# Designing a minibinder for a phage tail assembly chaperone-like protein

The target is a phage tail assembly chaperone-like domain-containing protein from Microvirgula aerodenitrificans.

Target sequence: MFYGTCDDDADTDIPGVLGVLTAEEHASAEVAEMEARDAAAARVVRMQRDALIAATDYLLMPDYPIGAEGLAAVRAYRQALRDVPLQAGFPQAIDWPMSPIITE

Starting binder sequence: SGGSPIAAILSIMARLFPDETKEELKRYLREELRRVNPRAVDILAAILDGDIDDISPREQQIAFQFFIQHVPQKFQRAFVRAAAEALDS

Modelled complex:
Amino acid sequence: MFYGTCDDDADTDIPGVLGVLTAEEHASAEVAEMEARDAAAARVVRMQRDALIAATDYLLMPDYPIGAEGLAAVRAYRQALRDVPLQAGFPQAIDWPMSPIITE
Amino acid sequence: SGGSPIAAILSIMARLFPDETKEELKRYLREELRRVNPRAVDILAAILDGDIDDISPREQQIAFQFFIQHVPQKFQRAFVRAAAEALDS
């Protein structure tokens, strides 16, 4: 008498060990999607950062009456904006620096 | 002006936020943030309603800065996600 021992571990090349191959394929696809989302998010955050920097450009015009303390605050703000891509949470969780000027 | 980076960002927000997210954000603006800056809240709400063409460049700057500085991270991440998905399509 013989019987078909259904040994699911007998052949690692068969798609029937679906959990292992499927899990690896899902993990690879998830990594690739995460990397694409991170790249697209980085582009969006850089657009936001550049818009915030540009919104301060008028404050740096030679005849704009901002004063020395105001100028130093604007320059510090712009530098913090330039450093946004260096934040540990970039690009998914951004700690945006506080604008010294535009909160009216 | 019409081609400014701020105008582009705000147009994405107005167009790409799901309607449920827009309504949730508008409720939060009205209930929690209006006391911080009622002018900026009113401008941002109008932008979310699609009225950006009636909003001056100065007003757009006020609304954009207010969104960045005061709107909770939940909505910030929702915006980045929606904009990033649009870049993929």

All structures and binding effects here come from computation, not measurement.

## 1. Gln65 to Glu

Q: Gln65, on the binder's fourth helix, only grazes the target's Leu52, Tyr77 and Ser99. What would you expect from mutating it to Glu?

A: Expect roughly unchanged binding. Glu65 hydrogen-bonds to target Thr103, but binder Gln69 loses a hydrogen bond to the Ser99 backbone, so gains and losses may cancel. The starting design remains the reference, meaning the best design so far.

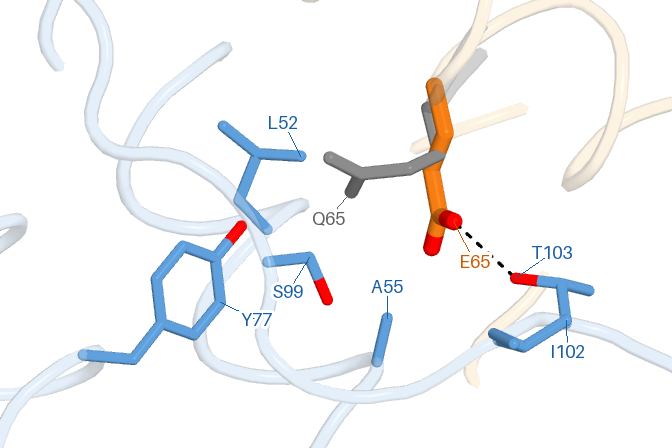
Gln65 to Glu, with the old side chain gray, the new one orange and target residues, including Tyr77, Ser99 and Thr103, blue. Here and below, any dashes link polar atoms that lie close in one sampled model; a bond that most other predictions lack is treated as absent in the text.

## 2. Pro5 to Leu

Q: Pro5, in the binder's first helix, makes faint contact with target Ala51. What verdict would you give Pro5 to Leu?

A: Favourable; predicted binding goes up. Leu5 packs against target Met47, Asp50 and Ala51, and binder Gln76 gains a hydrogen bond to Trp96. The longer hydrophobic side chain probably covers helix surface that proline's compact ring cannot reach. This variant becomes the reference.

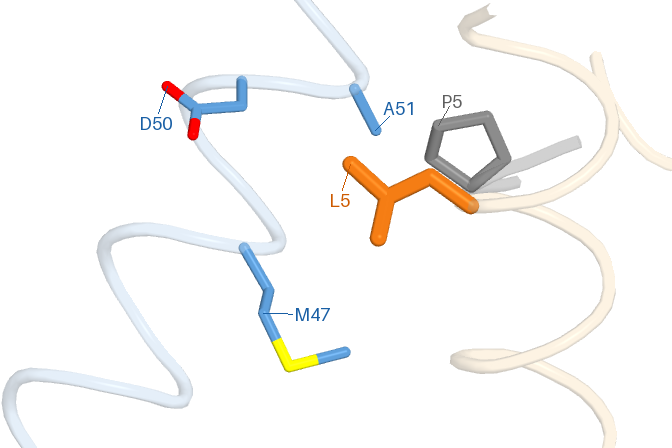
Pro5 to Leu, with target Met47, Asp50 and Ala51.

## 3. Gln61 to Arg

Q: Gln61, in the binder's fourth helix, rests against target Ala55. Where does the Gln61 to Arg variant stand?

A: Level with the reference in predicted binding. Arg61 still rests on Ala55, and its positive charge finds no steady partner. Binder Leu5 slips off Met47 and Phe79 off Gln48, at little apparent cost. Gln61 stays.

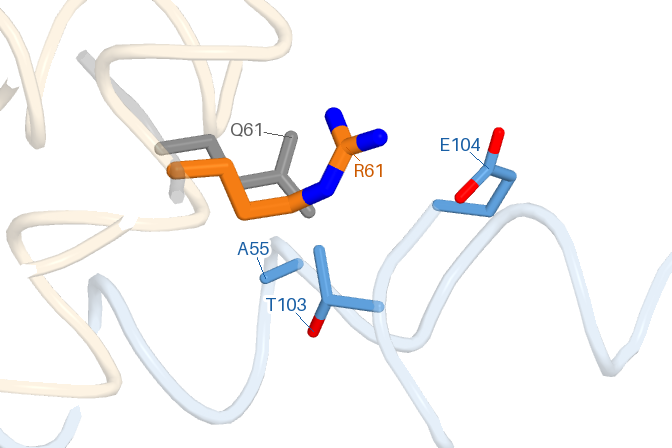
Gln61 to Arg, with target Ala55, Thr103 and Glu104.

## 4. Phe67 to Asn

Q: Phe67, also in the fourth helix, just brushes target Gln48. What should we expect from Phe67 to Asn?

A: Weaker binding, likely. Asn67 has no steady target contact, and binder Gln61 and Gln76 lose their holds on Ala55 and Trp96. The aromatic ring may support the binder's own structure, positioning other residues in a way that small, polar Asn cannot. Phe67 is kept.

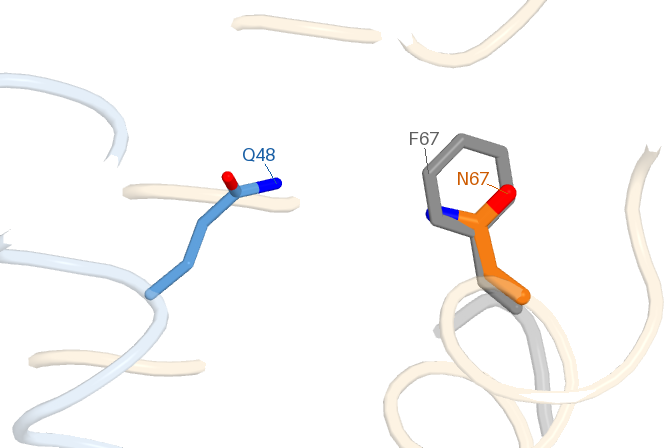
Phe67 to Asn, with target Gln48.

## 5. Ile9 to Val

Q: Ile9, in the binder's first helix, packs against target Met47 and Gln48. What is your verdict on Ile9 to Val?

A: Strongly unfavourable; predicted binding falls a long way. Val9 touches the same residues, so the contacts do not explain the drop. Valine is one carbon smaller and may leave the packing looser. Ile9 stays.

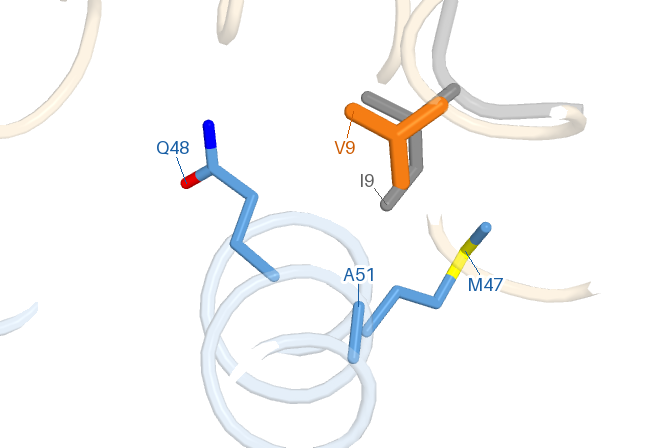
Ile9 to Val, with target Met47, Gln48 and Ala51.

## 6. Leu87 to Met

Q: Leu87, late in the binder's fifth helix, lies against target Arg43. Where does Leu87 to Met place the design?

A: Even with the reference, by prediction. Met87 lies against Arg43 too. Both side chains are hydrophobic and similar in size, so they probably do the same job. The reference is unchanged.

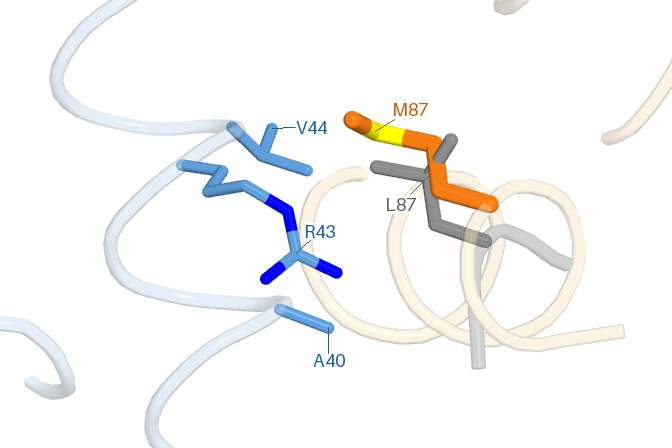
Leu87 to Met, with target Ala40, Arg43 and Val44.

## 7. Gln69 to Asn

Q: In the reference, Gln69 of the fourth helix packs against Met98 and Ser99 in a target loop. What would you expect from Gln69 to Asn?

A: Expect stronger binding, probably. Asn69 keeps the Met98 contact and hydrogen-bonds to the backbone of Pro97 and Ser99. Binder Arg39, Ile62 and Gln65 also settle against Glu104, Thr103 and Ser99, respectively. Gln69 made those backbone bonds in the starting design, so the shorter amide's advantage may lie in holding the loop closer. Asn69 joins Leu5 in the new reference.

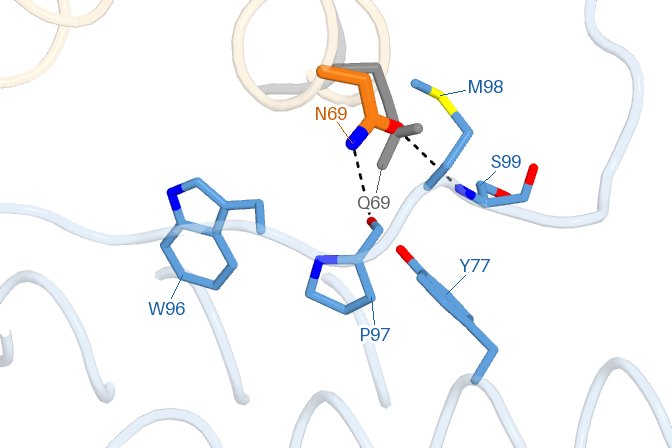
Gln69 to Asn, with target Pro97, Met98 and Ser99.

## 8. Ala83 to Gly

Q: Ala83, in the binder's fifth helix, sits against target Val44. How would you judge Ala83 to Gly?

A: Neutral; predicted binding is flat. Gly83 hardly reaches Val44, and binder Val80 loses that contact too. Binder Phe79 now packs there, which may make up for the missing methyl group. Ala83 is retained.

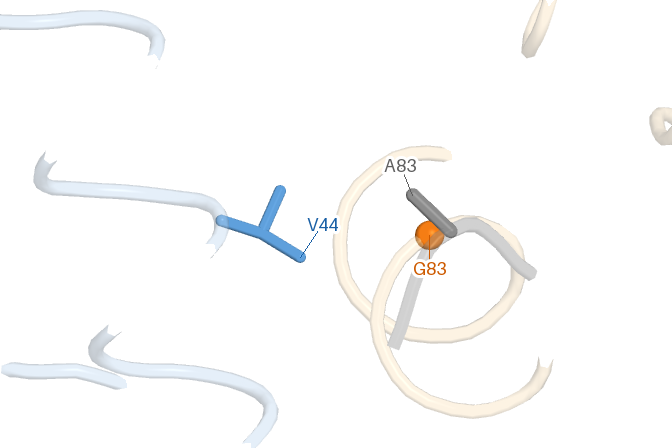
Ala83 to Gly, with target Val44.

## 9. Gln61 to Ile

Q: Binder Gln61 still rests on target Ala55. How does Gln61 to Ile compare with the reference?

A: The two are predicted to be level. Ile61 keeps the Ala55 contact, while small gains and losses appear elsewhere. Gln, Arg and Ile all perform alike, suggesting that this contact needs only some side-chain carbon to lean on. Gln61 remains.

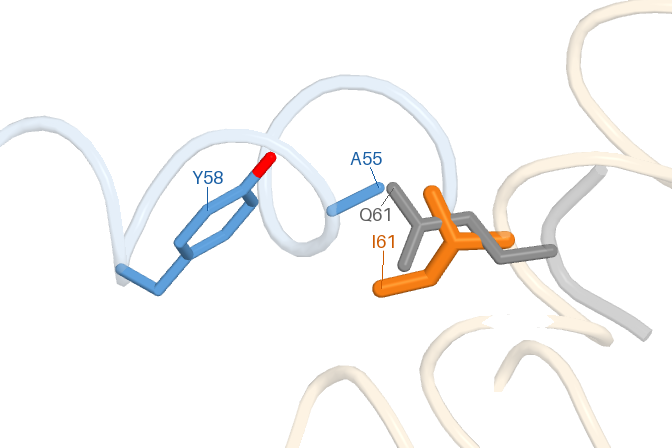
Gln61 to Ile, with target Ala55 and Tyr58.

## 10. Val80 to Asp

Q: Val80, in the binder's fifth helix, nestles against target Ala41, Val44 and Val45. What do you expect from Val80 to Asp?

A: Expect much weaker binding. No reliable bound arrangement emerges for this variant. The likely problem is that a carboxylate pressed into this hydrophobic patch must shed its water without gaining a polar partner. Val80 stays.

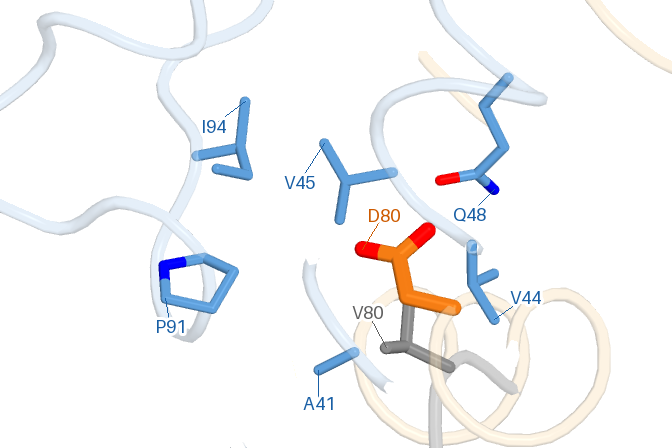
Val80 to Asp, laid onto the earlier design's pose, with target Ala41, Val44 and Val45.

## 11. Phe79 to Tyr

Q: Phe79, in the same binder helix, packs against target Gln48. What verdict does Phe79 to Tyr earn?

A: Neutral; computed binding holds steady. Tyr79 touches Gln48 and Val44, while binder Val80 loses Val45. The ring seems to do the work, as the added hydroxyl makes no hydrogen bond to the target. Phe79 is kept.

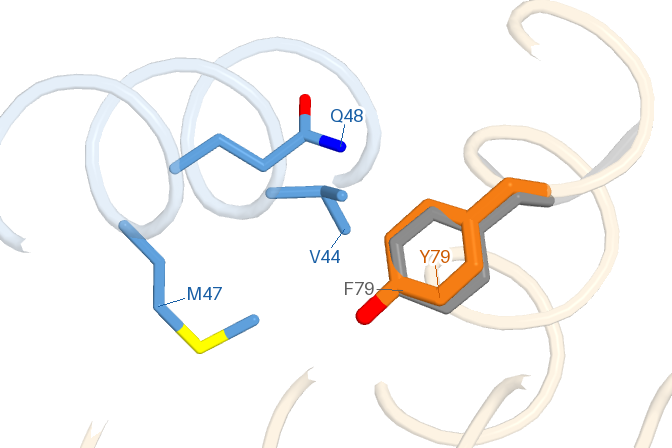
Phe79 to Tyr, with target Val44, Met47 and Gln48.

## 12. Leu87 to Asp

Q: Binder Leu87 now only skims target Arg43 and Val44. Where does the Leu87 to Asp variant stand?

A: Level with the reference in the predictions. Asp87 forms a salt bridge with Arg43, while binder Gln76 loses its hydrogen bond to Trp96. Salt bridges at an interface's edge often add little because water competes for both charges, which may apply here. Leu87 stays.

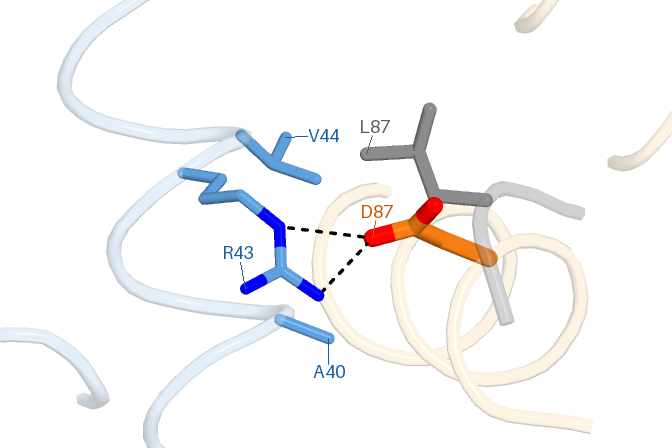
Leu87 to Asp, with target Ala40, Arg43 and Val44.

## 13. Arg39 to Ile

Q: Arg39, in the binder's third helix, leans on Glu104, the target's final residue. What would you expect from Arg39 to Ile?

A: Expect about the same binding. Ile39 makes no lasting target contact, and binder Ile62 leaves Thr103. Chain ends are often mobile, so these contacts may have been worth little. The reference keeps Arg39.

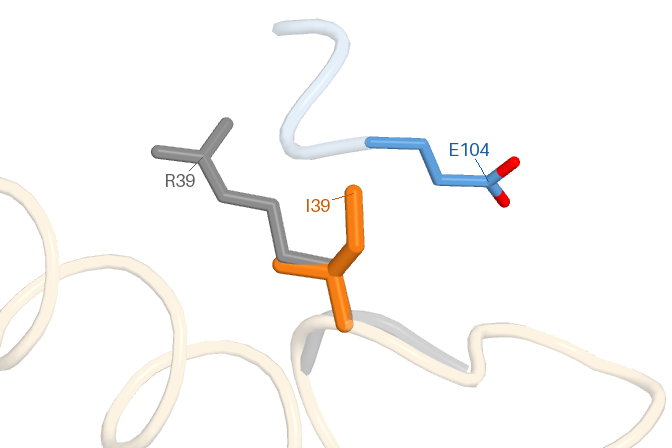
Arg39 to Ile, with target Glu104.

## 14. Arg39 to Lys

Q: Binder Arg39 again starts against target Glu104. What is the verdict on Arg39 to Lys?

A: Neutral; predicted binding barely moves. Lys39 forms a salt bridge with Glu104, yet does no better than Arg, much like Ile. Pairing with the target's tip appears to be optional. Arg39 remains.

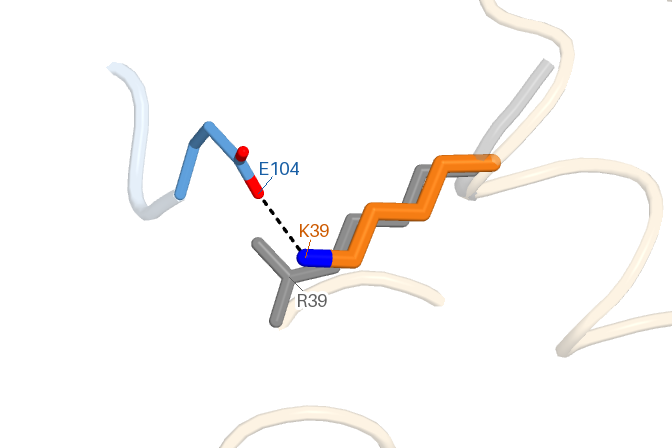
Arg39 to Lys, with target Glu104.

## 15. Ile9 to Arg

Q: Binder Ile9 sits against target Met47 and Gln48. Where does Ile9 to Arg leave the design?

A: Far behind the reference in predicted binding, with no dependable model of the complex. A long, charged side chain probably cannot fit this spot. Together with the Val result, this suggests that the site is particular about both size and hydrophobicity. Ile9 is retained.

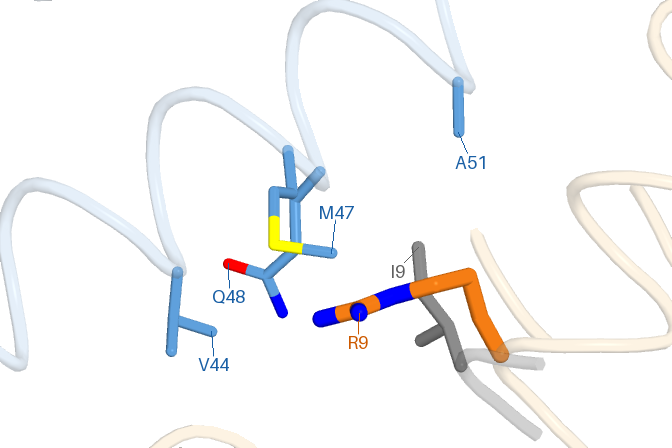
Ile9 to Arg, with target Val44, Met47, Gln48 and Ala51.

## 16. Ala84 to Trp

Q: Ala84, in the binder's fifth helix, touches target Ala40. What should we expect from Ala84 to Trp?

A: Much weaker binding, likely. Trp84 reaches target Arg37 as well as Ala40, but binder Gln65 loses Tyr77 and Ser99, and Arg39 loses Glu104. Alanine facing alanine lets helices sit close, so the bulky ring may shift the binder and disturb distant contacts. Ala84 stays.

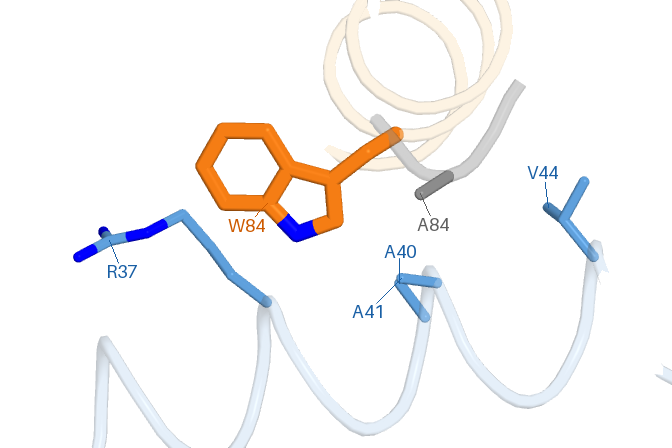
Ala84 to Trp, with target Arg37, Ala40, Ala41 and Val44.

## 17. Asn37 to Phe

Q: Asn37, in a binder loop, has only a glancing contact with target Thr103. How would you judge Asn37 to Phe?

A: Neutral; modelled binding is flat. Phe37 finds no steady target partner, which probably explains why its hydrophobic surface adds nothing. Binder Gln65 gains a hydrogen bond to Ser99 and His70 meets Met98, without evident benefit. Asn37 is kept.

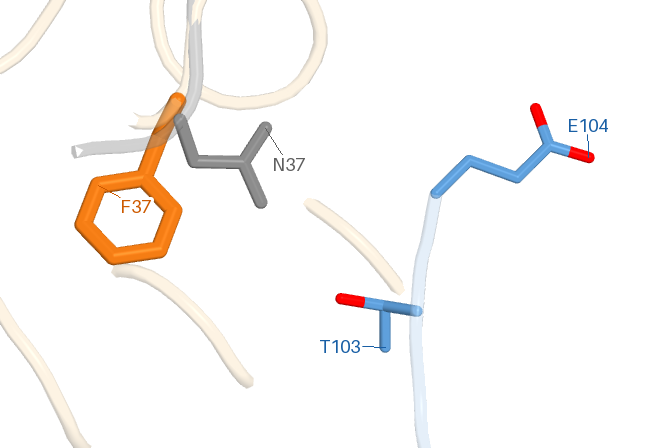
Asn37 to Phe, with target Thr103 and Glu104.

## 18. Asn69 to Tyr

Q: Binder Asn69 hydrogen-bonds to the backbone of target Pro97 and Ser99 and packs against Met98. Where does Asn69 to Tyr stand?

A: Behind the reference, by prediction. Tyr69 packs on Trp96 and Pro97 and hydrogen-bonds to Tyr77 and the Pro97 backbone. However, it gives up Met98 and Ser99, and binder Gln65 loses Tyr77 and Ser99. The ring may displace its neighbour, and since Gln also trails Asn, a short side chain seems to fit best. Asn69 stays.

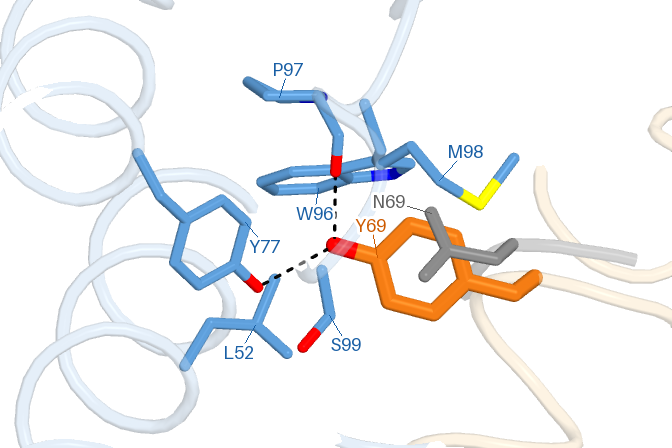
Asn69 to Tyr, with target Tyr77, Trp96, Pro97, Met98 and Ser99.

## 19. Ile68 to Leu

Q: Ile68, in the binder's fourth helix, packs against target Gln48, Leu52 and Trp96. What would you expect from Ile68 to Leu?

A: Expect stronger binding, probably. Leu68 keeps Leu52 and Trp96 but leaves Gln48. Binder Asn69 gains a hydrogen bond to the Trp96 backbone and Gln61 reaches Ile102, although contacts with Met47, Thr103 and Glu104 are lost and binder Arg81 nears the like-charged Arg37. Leucine branches farther from the backbone and favours helices, so it may seat this helix better. This variant becomes the reference.

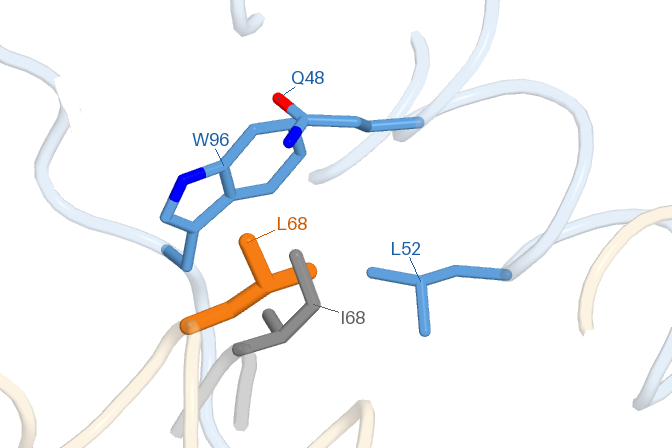
Ile68 to Leu, with target Gln48, Leu52 and Trp96.

## What this target wants from a binder

The best design carries Pro5 to Leu, Gln69 to Asn and Ile68 to Leu. It is predicted to bind far better than the start, with a confidently modelled interface.

Final binder sequence: SGGSLIAAILSIMARLFPDETKEELKRYLREELRRVNPRAVDILAAILDGDIDDISPREQQIAFQFFLNHVPQKFQRAFVRAAAEALDS

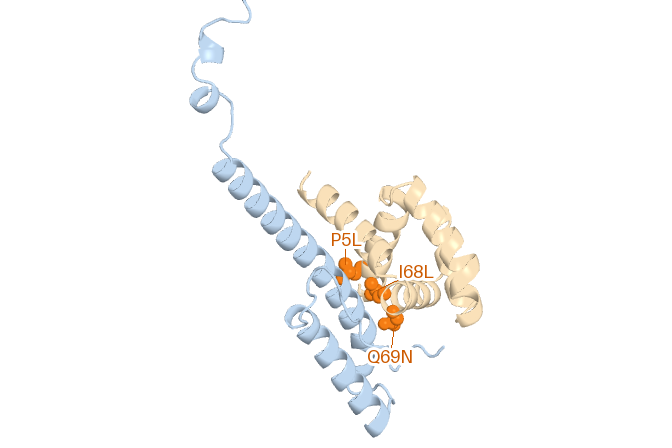
The final complex, with the target pale blue, the binder pale orange and side chains that differ from the start as orange spheres.

The predictions favour well-fitted hydrophobic side chains along the target helix from Ala40 to Leu52. Binder Leu5 covers Asp50 and Ala51, Ile9 meets Gln48, Val80 sits on Ala41 and Val44, and little Ala84 faces Ala40. Leu68 spans Leu52 and Trp96. Phe64 packs on Gln48, Ala51 and Leu52, though no variant tests its importance.

Against the target's loop, the predictions favour a short amide at binder position 69. In the final model, Asn69 bonds to the backbone of Trp96 and Pro97, while neighbouring Gln65 bonds to Tyr77 and the Pro97 backbone.

They disfavour Asp at binder position 80, Val or Arg at 9, bulky rings at 69 or 84, and replacing Phe67 with Asn. Positions 37, 39, 61, 65, 79, 83 and 87 tolerate the mutations tried, and the salt bridges introduced to target Arg43 and Glu104 bring no predicted gain.